Researcher: The binder covers a surface of gamma-aminobutyric acid receptor-associated protein-like 2 where strands and neighbouring helices form hydrophobic patches, bordered by many lysines and arginines.

The target is: MKWAFKEEHSLESRCQESSKIRSKYPDRIPVVVEKAPKSSIQDIDKRKFLVPSDLTVAQFMYIIRKRIQLPPEKAMFLFVNKVLPTTSSTMGAIYEEHKDEDGFLYIAYSGENTFGN

The starting 93-residue minibinder is: SLSEFLALAERRGLSAAALRNWIMLLRWLRETRRNGKPAPVYEWAEPGVEEEGEDGEREVDYFANMDEHFLRLVNTLRDYGFSDAEIEYMIDQ

Folding the sequences together gives this model.
Amino acid sequence: MKWAFKEEHSLESRCQESSKIRSKYPDRIPVVVEKAPKSSIQDIDKRKFLVPSDLTVAQFMYIIRKRIQLPPEKAMFLFVNKVLPTTSSTMGAIYEEHKDEDGFLYIAYSGENTFGN
Amino acid sequence: SLSEFLALAERRGLSAAALRNWIMLLRWLRETRRNGKPAPVYEWAEPGVEEEGEDGEREVDYFANMDEHFLRLVNTLRDYGFSDAEIEYMIDQ
């Protein structure tokens, strides 16, 4: 998957930023959120979030829905490494398993369920 | 049964995927009120660029007004023709 954040910033710059923010907020998870390719869902106006380690995926979905002002009748799905995470999992657990080499956790959102498992 | 409610939603113009998301949100909002809301989220600007002000990191409380959001979701289900008994059944499942 091609991330705009990675295209706009070098690996060195991303590593330095994640390291700095993790040092300042050790109990928080640095997350980059981008819309999945070719989804018709609304764009998000902010892509970097710093979330509590004990925040659940369900709670993060609520945050993203609010940020994009998604109407209640519209579906939204989050993907970590192209897989739908368990909604009761914590962001801290997801981070430890799926963090990028640059120290950020990358999450895509979409209006489509391209689910397989 | 849930499959019957999903079929009813489709006939009323609410996709099954949206209804599943909606029920999950309603259940979660009700439980969060019982257990307390999560700690705040921070947002920050891109490196070297300030966003909307002078501060780099900004605290945001996304869970303010949860009661209002719960009622709004319930009222939208009512607008699609679901009764209060049907809504309570779906949340309790």
């Amino acid at each position: 998957m091609k991330w705009a954040f990675k295209e706009e910033h070098s690996l060195e710059s991303r590593c330095q930023e994640s390291s700095k923010i993790r040092s300042k907020y050790p109990d928080r998870i640095p997350v980059v959120v981008e819309k999945a390719p070719k989804s018709s869902i609304q764009d998000i106006d902010k892509r970097k979030f710093l979330v509590p380690s004990d925040l659940t995926v369900a709670q993060f979905m609520y945050i993203i829905r609010k940020r994009i002002q998604l109407p209640p009748e519209k579906a939204m799905f989050l993907f970590v490494n192209k897989v739908l995470p368990t909604t009761s999992s914590t962001m801290g657990a997801i981070y430890e398993e799926h963090k990028d080499e640059d120290g950020f956790l990358y999450i895509a959102y979409s209006g489509e369920n391209t689910f397989g498992n | 049964s849930l499959s019957e409610f999903l079929a009813l939603a489709e006939r009323r113009g609410l996709s099954a995927a949206a209804l599943r998301n909606w029920i999950m949100l309603l259940r979660w909002l009700r439980e969060t009120r019982r257990n307390g809301k999560p700690a705040p989220v921070y947002e920050w600007a891109e490196p070297g660029v300030e966003e909307e002000g002078e501060d780099g990191e900004r605290e945001v409380d996304y869970f303010a007004n949860m009661d209002e959001h719960f009622l709004r979701l319930v009222n939208t289900l009512r607008d699609y023709g679901f009764s209060d008994a049907e809504i309570e059944y779906m949340i309790d499942q």

Modeller: The binder's first strand pairs with the target's backbone at Leu50, while its second helix lies across target Tyr62 and the loop around Pro72. All structures and outcomes here are computed, not measured.

Researcher: Taking the start as our working design, what would you expect from the binder edit Tyr62Gln?

Modeller: Probably weaker binding. The binder's own Tyr62, in a loop, rests against target Ile63 and Arg67 and hydrogen-bonds to Arg67. Glutamine cannot be placed reliably, but it presumably lacks the ring's broad packing surface.

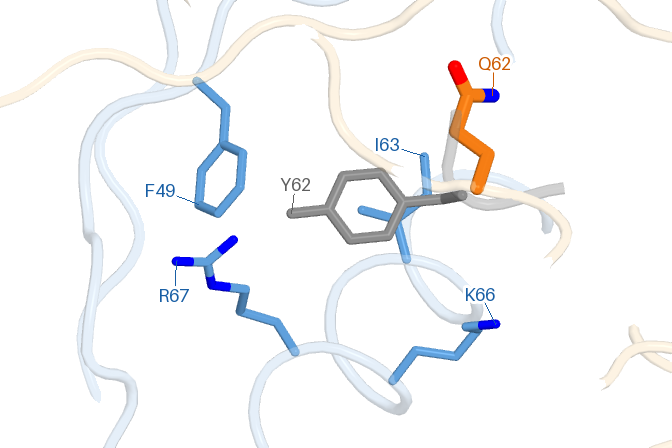
Tyr62Gln, with the old side chain gray, the new one orange, and target Phe49, Ile63, Lys66 and Arg67 blue. The close-ups each come from a single predicted structure, whose polar contacts are dashed; a bond that most other predictions lack is treated as absent in the text.

Researcher: Explain what Glu43Phe does.

Modeller: It impairs predicted binding. Glu43, on the binder's first strand, touches target Lys46 and Phe49 and forms a salt bridge with Arg67. Phenylalanine's position is uncertain, though losing that charge pair is a plausible cost.

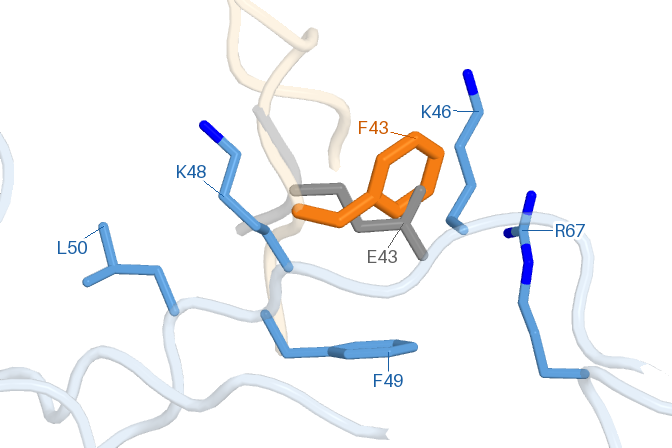
Glu43Phe beside target Lys46, Phe49 and Arg67.

Researcher: Your verdict on Glu46Trp: help, hindrance or neither?

Modeller: Neither, as modelled. This binder loop residue trades a hydrogen bond to target His9 and a salt bridge with Arg47 for packing against target Phe5, His9, Ser13, Arg14 and Glu17. The gains and losses may cancel.

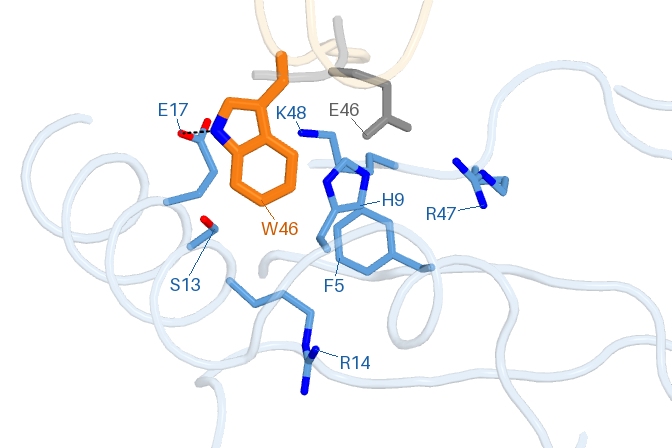
Glu46Trp among target Phe5, His9, Glu17 and Arg47.

Researcher: Does Leu73Lys make it bind better?

Modeller: No, predicted binding stays about the same. Leucine in the binder's third helix contacts target Pro72, whereas lysine only grazes target Tyr62. That leucine contact seems dispensable.

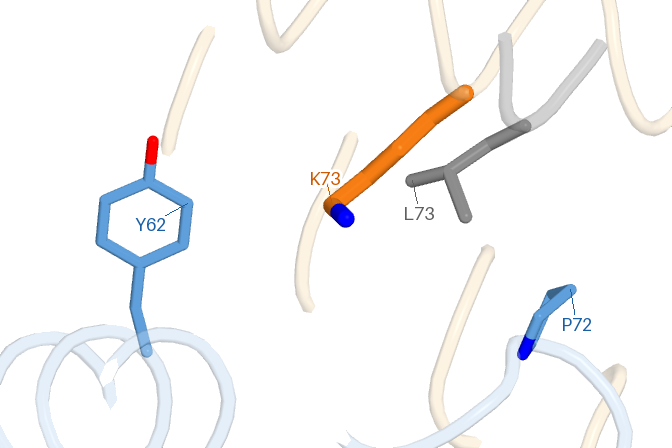
Leu73Lys with target Tyr62 and Pro72.

Researcher: Tell me if Phe63Tyr compromises binding.

Modeller: No, computed binding is intact. The binder's loop phenylalanine sits against target Leu55, Tyr62 and Ile63, which the more polar tyrosine only brushes. New contacts, including a backbone hydrogen bond from binder Ala64 to target Lys66, may compensate.

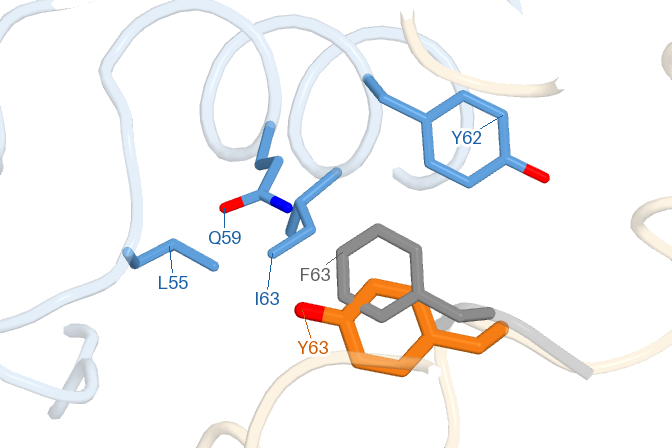
Phe63Tyr near target Leu55, Tyr62 and Ile63.

Researcher: What would you expect from Val41Phe?

Modeller: Expect weaker binding. Binder Val41, just before the first strand, nestles against target Val51. There is no dependable placement for phenylalanine, which may be too bulky here.

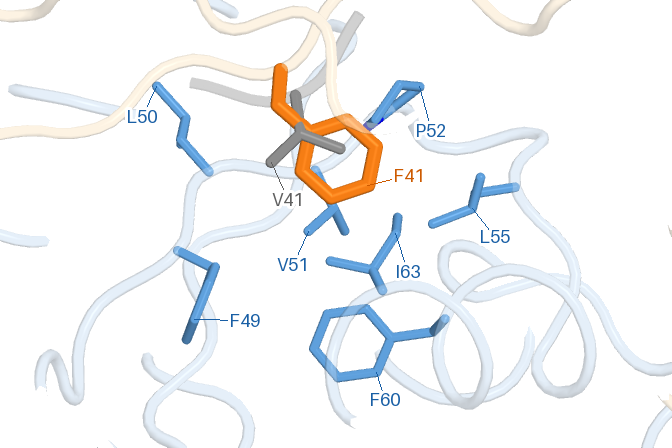
Val41Phe among target Phe49, Val51, Leu55 and Ile63.

Researcher: Explain what Val49Glu and Glu57Val do together.

Modeller: They enhance predicted binding, and both enter the working design. Binder loop position 49, previously without a lasting contact, gains a salt bridge with target Lys46. On the second strand, Val57 keeps target Tyr25 but gives up Ile21 and the salt bridge with Lys24, which binder Asp55 now contacts. An acid suits the basic rim and valine suits an aromatic neighbour, but neither edit can be credited alone.

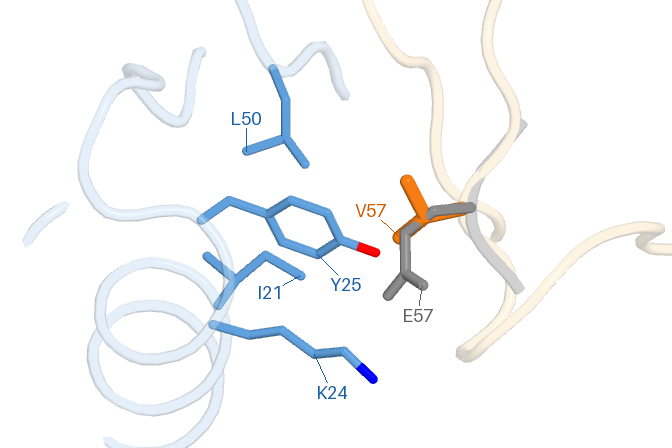
Glu57Val beside target Ile21, Lys24 and Tyr25.

Researcher: Is Met24Leu a help, a hindrance or neither?

Modeller: Neither, by prediction. In the binder's second helix, leucine retains methionine's contacts with target Met61 and Thr87 but loses Ala58. Either hydrophobic side chain appears adequate.

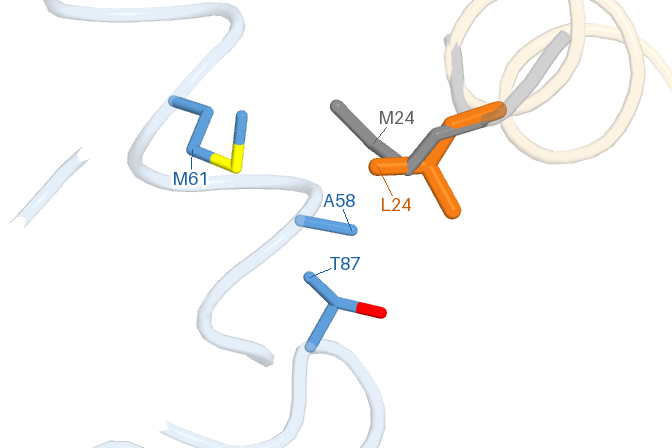
Met24Leu with target Ala58, Met61 and Thr87.

Researcher: Do Glu43Trp and Tyr62Lys together improve binding?

Modeller: No, predicted binding is far worse. The binder loses the acid and the ring that both engage target Arg67. Neither replacement has a trustworthy position, although lysine near that arginine could add repulsion.

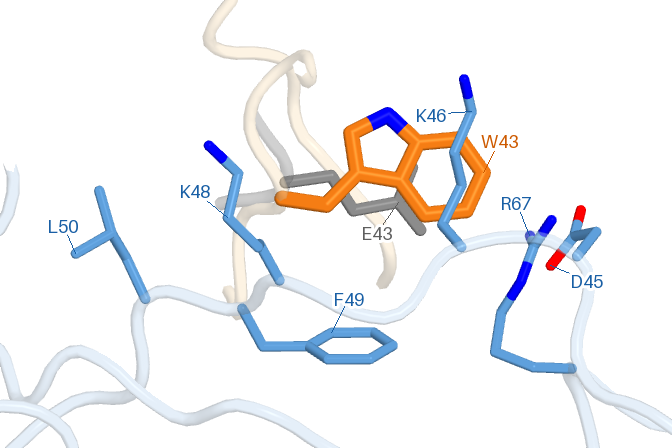
Glu43Trp near target Lys46, Phe49 and Arg67.

Researcher: Tell me if Val41Trp with His69Tyr compromises binding.

Modeller: Yes, it is predicted to. Binder Val41 contacts target Val51 and Ile63, while His69, in the third helix, hydrogen-bonds to target Tyr62. The new arrangement is uncertain. Crowding at 41 would fit the phenylalanine result, but either edit could contribute.

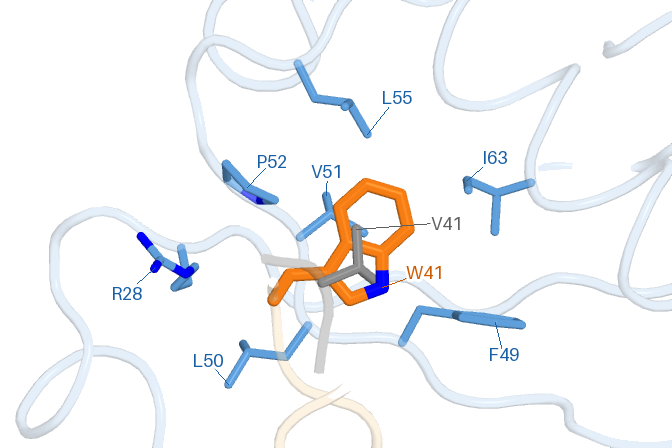
Val41Trp among target Val51, Pro52 and Ile63.

Researcher: What would you expect from Leu25Val with Asp55Asn?

Modeller: Expect roughly unchanged binding. Leu25 in the binder's second helix lies against target Tyr62 and Arg65, while the shorter valine scarcely reaches that tyrosine. Binder loop residue 55 swaps its salt bridge with target Lys24 for a hydrogen bond to Tyr25, perhaps offsetting the losses.

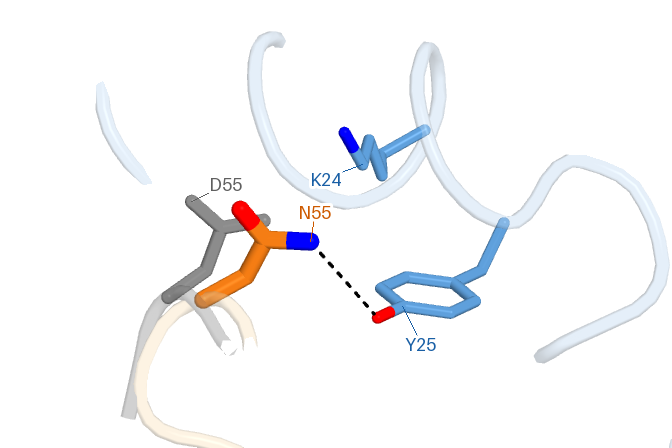
Asp55Asn beside target Lys24 and Tyr25.

Researcher: Explain what Ala17Leu does.

Modeller: It leaves modelled binding about the same. This second-helix position shifts from target Phe77 to Ala75, and contacts with target Thr87 and Lys66 lapse elsewhere. The extra bulk apparently just redistributes packing.

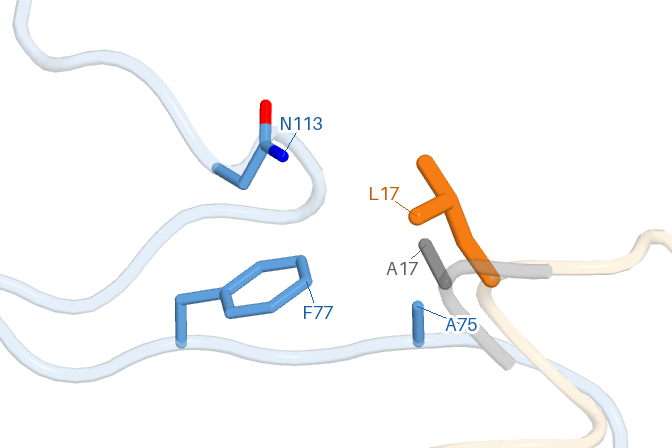
Ala17Leu with target Ala75 and Phe77.

Researcher: And your verdict on Trp22Met?

Modeller: A large predicted help, so it joins the working design. Tryptophan in the binder's second helix touches target Pro72 and Glu73. Methionine keeps Pro72, while binder Ala18 picks up Glu73. A slimmer, flexible side chain may let the helix settle better, though these contacts hardly explain so large a gain.

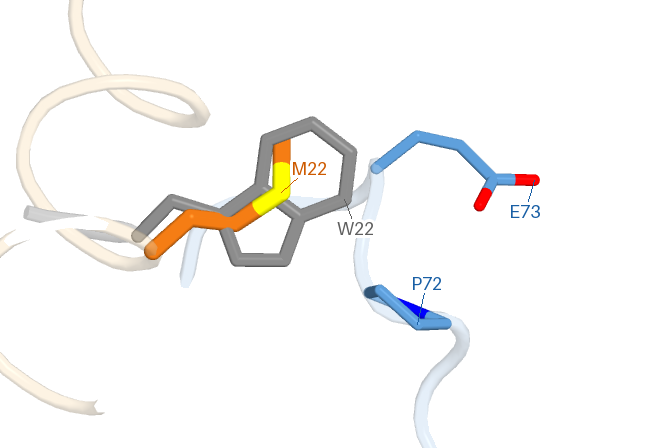
Trp22Met beside target Pro72 and Glu73.

Researcher: Do Asn21Arg and Asp55Ala make it bind better?

Modeller: No, computed binding is much worse. Asn21, in the binder's second helix, hydrogen-bonds to target Arg65 and the Met76 backbone. Arginine bonds to the target's Glu73 backbone instead, and neighbouring binder residues lose packing, suggesting a poorer fit. Ala55 also forfeits the salt bridge with target Lys24, so the blame cannot be apportioned.

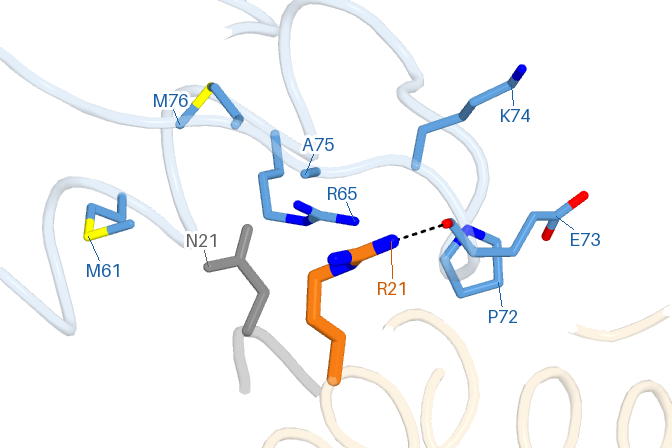
Asn21Arg among target Arg65, Glu73 and Met76.

Researcher: Tell me if Ala18Ile with Trp44Leu compromises binding.

Modeller: Yes, severely, in the predictions. Trp44 on the binder's first strand hydrogen-bonds to target Glu17 and reaches Pro30 and Phe104. Leucine loses these while staying against target Lys48, Phe49 and Leu50, probably underfilling the pocket. In the second helix, Ile18 only skims target Glu73, where alanine packs, and may also contribute.

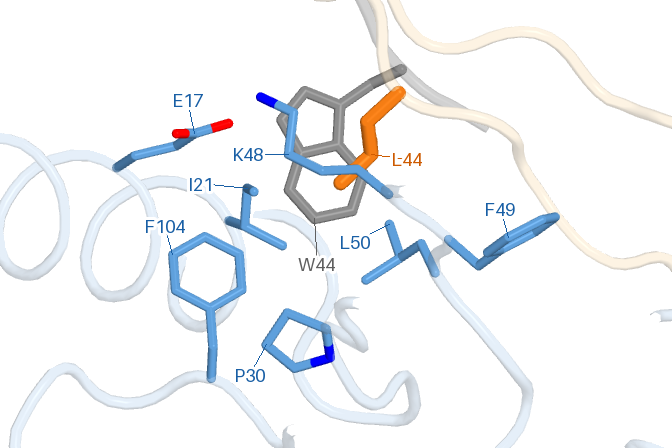
Trp44Leu among target Glu17, Pro30, Leu50 and Phe104.

Researcher: What would you expect from Tyr42Arg?

Modeller: Likely weaker binding. This binder strand residue keeps its backbone pairing and its packing against target Tyr25, Arg28 and Leu50, but now brings positive charge beside Arg28, which probably repels it. Binder Val57 also loses target Tyr25.

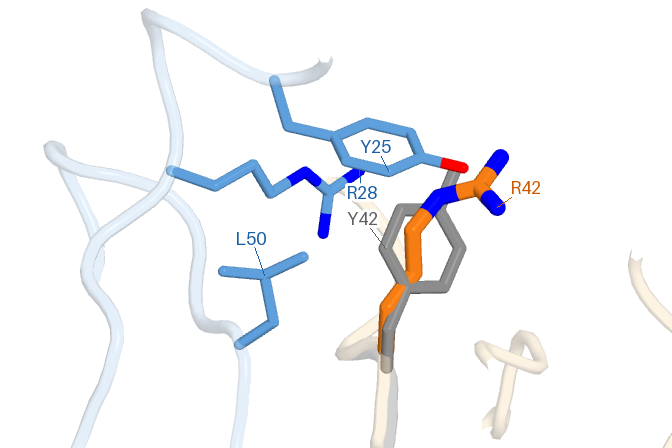
Tyr42Arg beside target Tyr25, Arg28 and Leu50.

Researcher: Explain what Trp28Met does.

Modeller: It greatly enhances predicted binding and enters the working design. Both side chains reach from the second helix to target Ala58, Gln59 and Tyr62. With methionine, binder Thr32 gains a hydrogen bond to target Gln59, and binder Phe63 shifts from target Leu55 to Gln59. Less bulk may let these neighbours fit more closely.

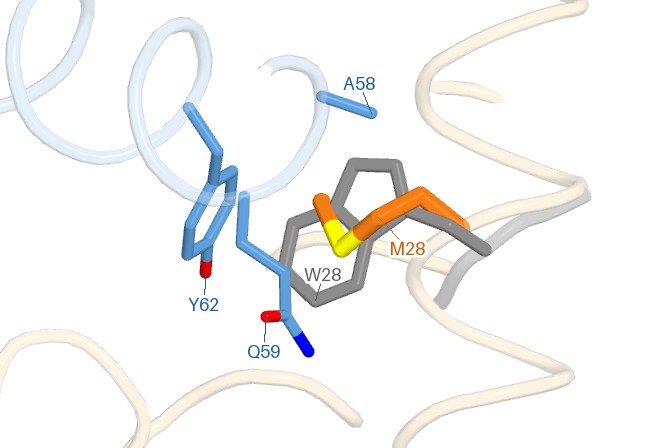
Trp28Met with target Ala58, Gln59 and Tyr62.

Researcher: Is Glu46Asp a help, a hindrance or neither?

Modeller: Neither, as computed. Both acids in this binder loop engage target His9 and Arg47 and sit near the like-charged Glu8. Aspartate adds a salt bridge with target Lys48, possibly offset by binder Glu43 losing target Lys46.

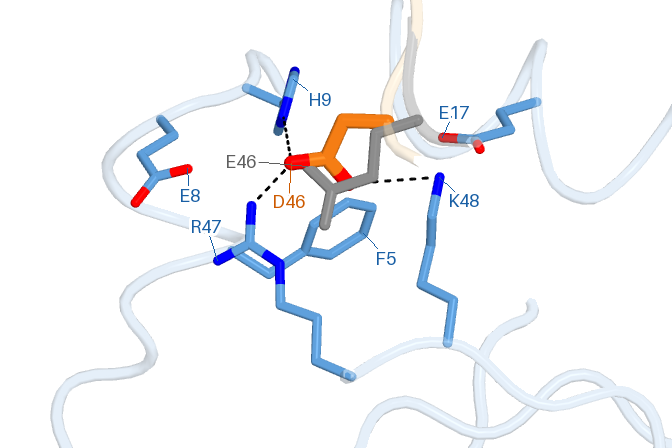
Glu46Asp among target Glu8, His9, Arg47 and Lys48.

Researcher: Which design ranks best overall?

Modeller: The one carrying Trp22Met, Trp28Met, Val49Glu and Glu57Val. It is predicted to bind far better than the start, with a confidently modelled interface.

Its sequence is: SLSEFLALAERRGLSAAALRNMIMLLRMLRETRRNGKPAPVYEWAEPGEEEEGEDGVREVDYFANMDEHFLRLVNTLRDYGFSDAEIEYMIDQ

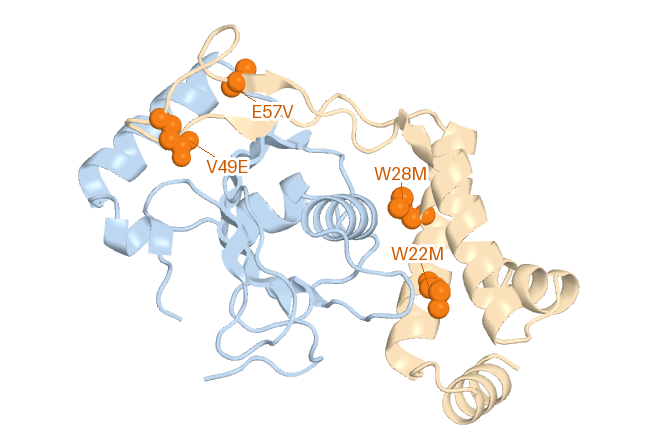
The final complex, with the target pale blue, the binder pale orange and side chains that differ from the start as orange spheres.

Researcher: What does this target want from a binder?

Modeller: The predictions favor a strand paired with target Leu50, with compact binder Val41 leading into Tyr42, acidic Glu43 and pocket-filling Trp44. They also favor binder Tyr62 against target Arg67, and acids at binder positions 49 and 55 facing target lysines. Along the second helix, they prefer methionine to tryptophan at 22 and 28, with short, hydrogen-bonding Asn21. Support for positions 21, 44, 49 and 55 comes from contacts and paired edits only, and asparagine seems acceptable at 55.

Binder positions 17, 24, 46, 63 and 73 tolerate the replacements tried, without predicted benefit. The things to avoid appear to be large rings at 41, positive charge at 42, aromatics in place of the acid at 43, and loss of the rings at 44 or 62.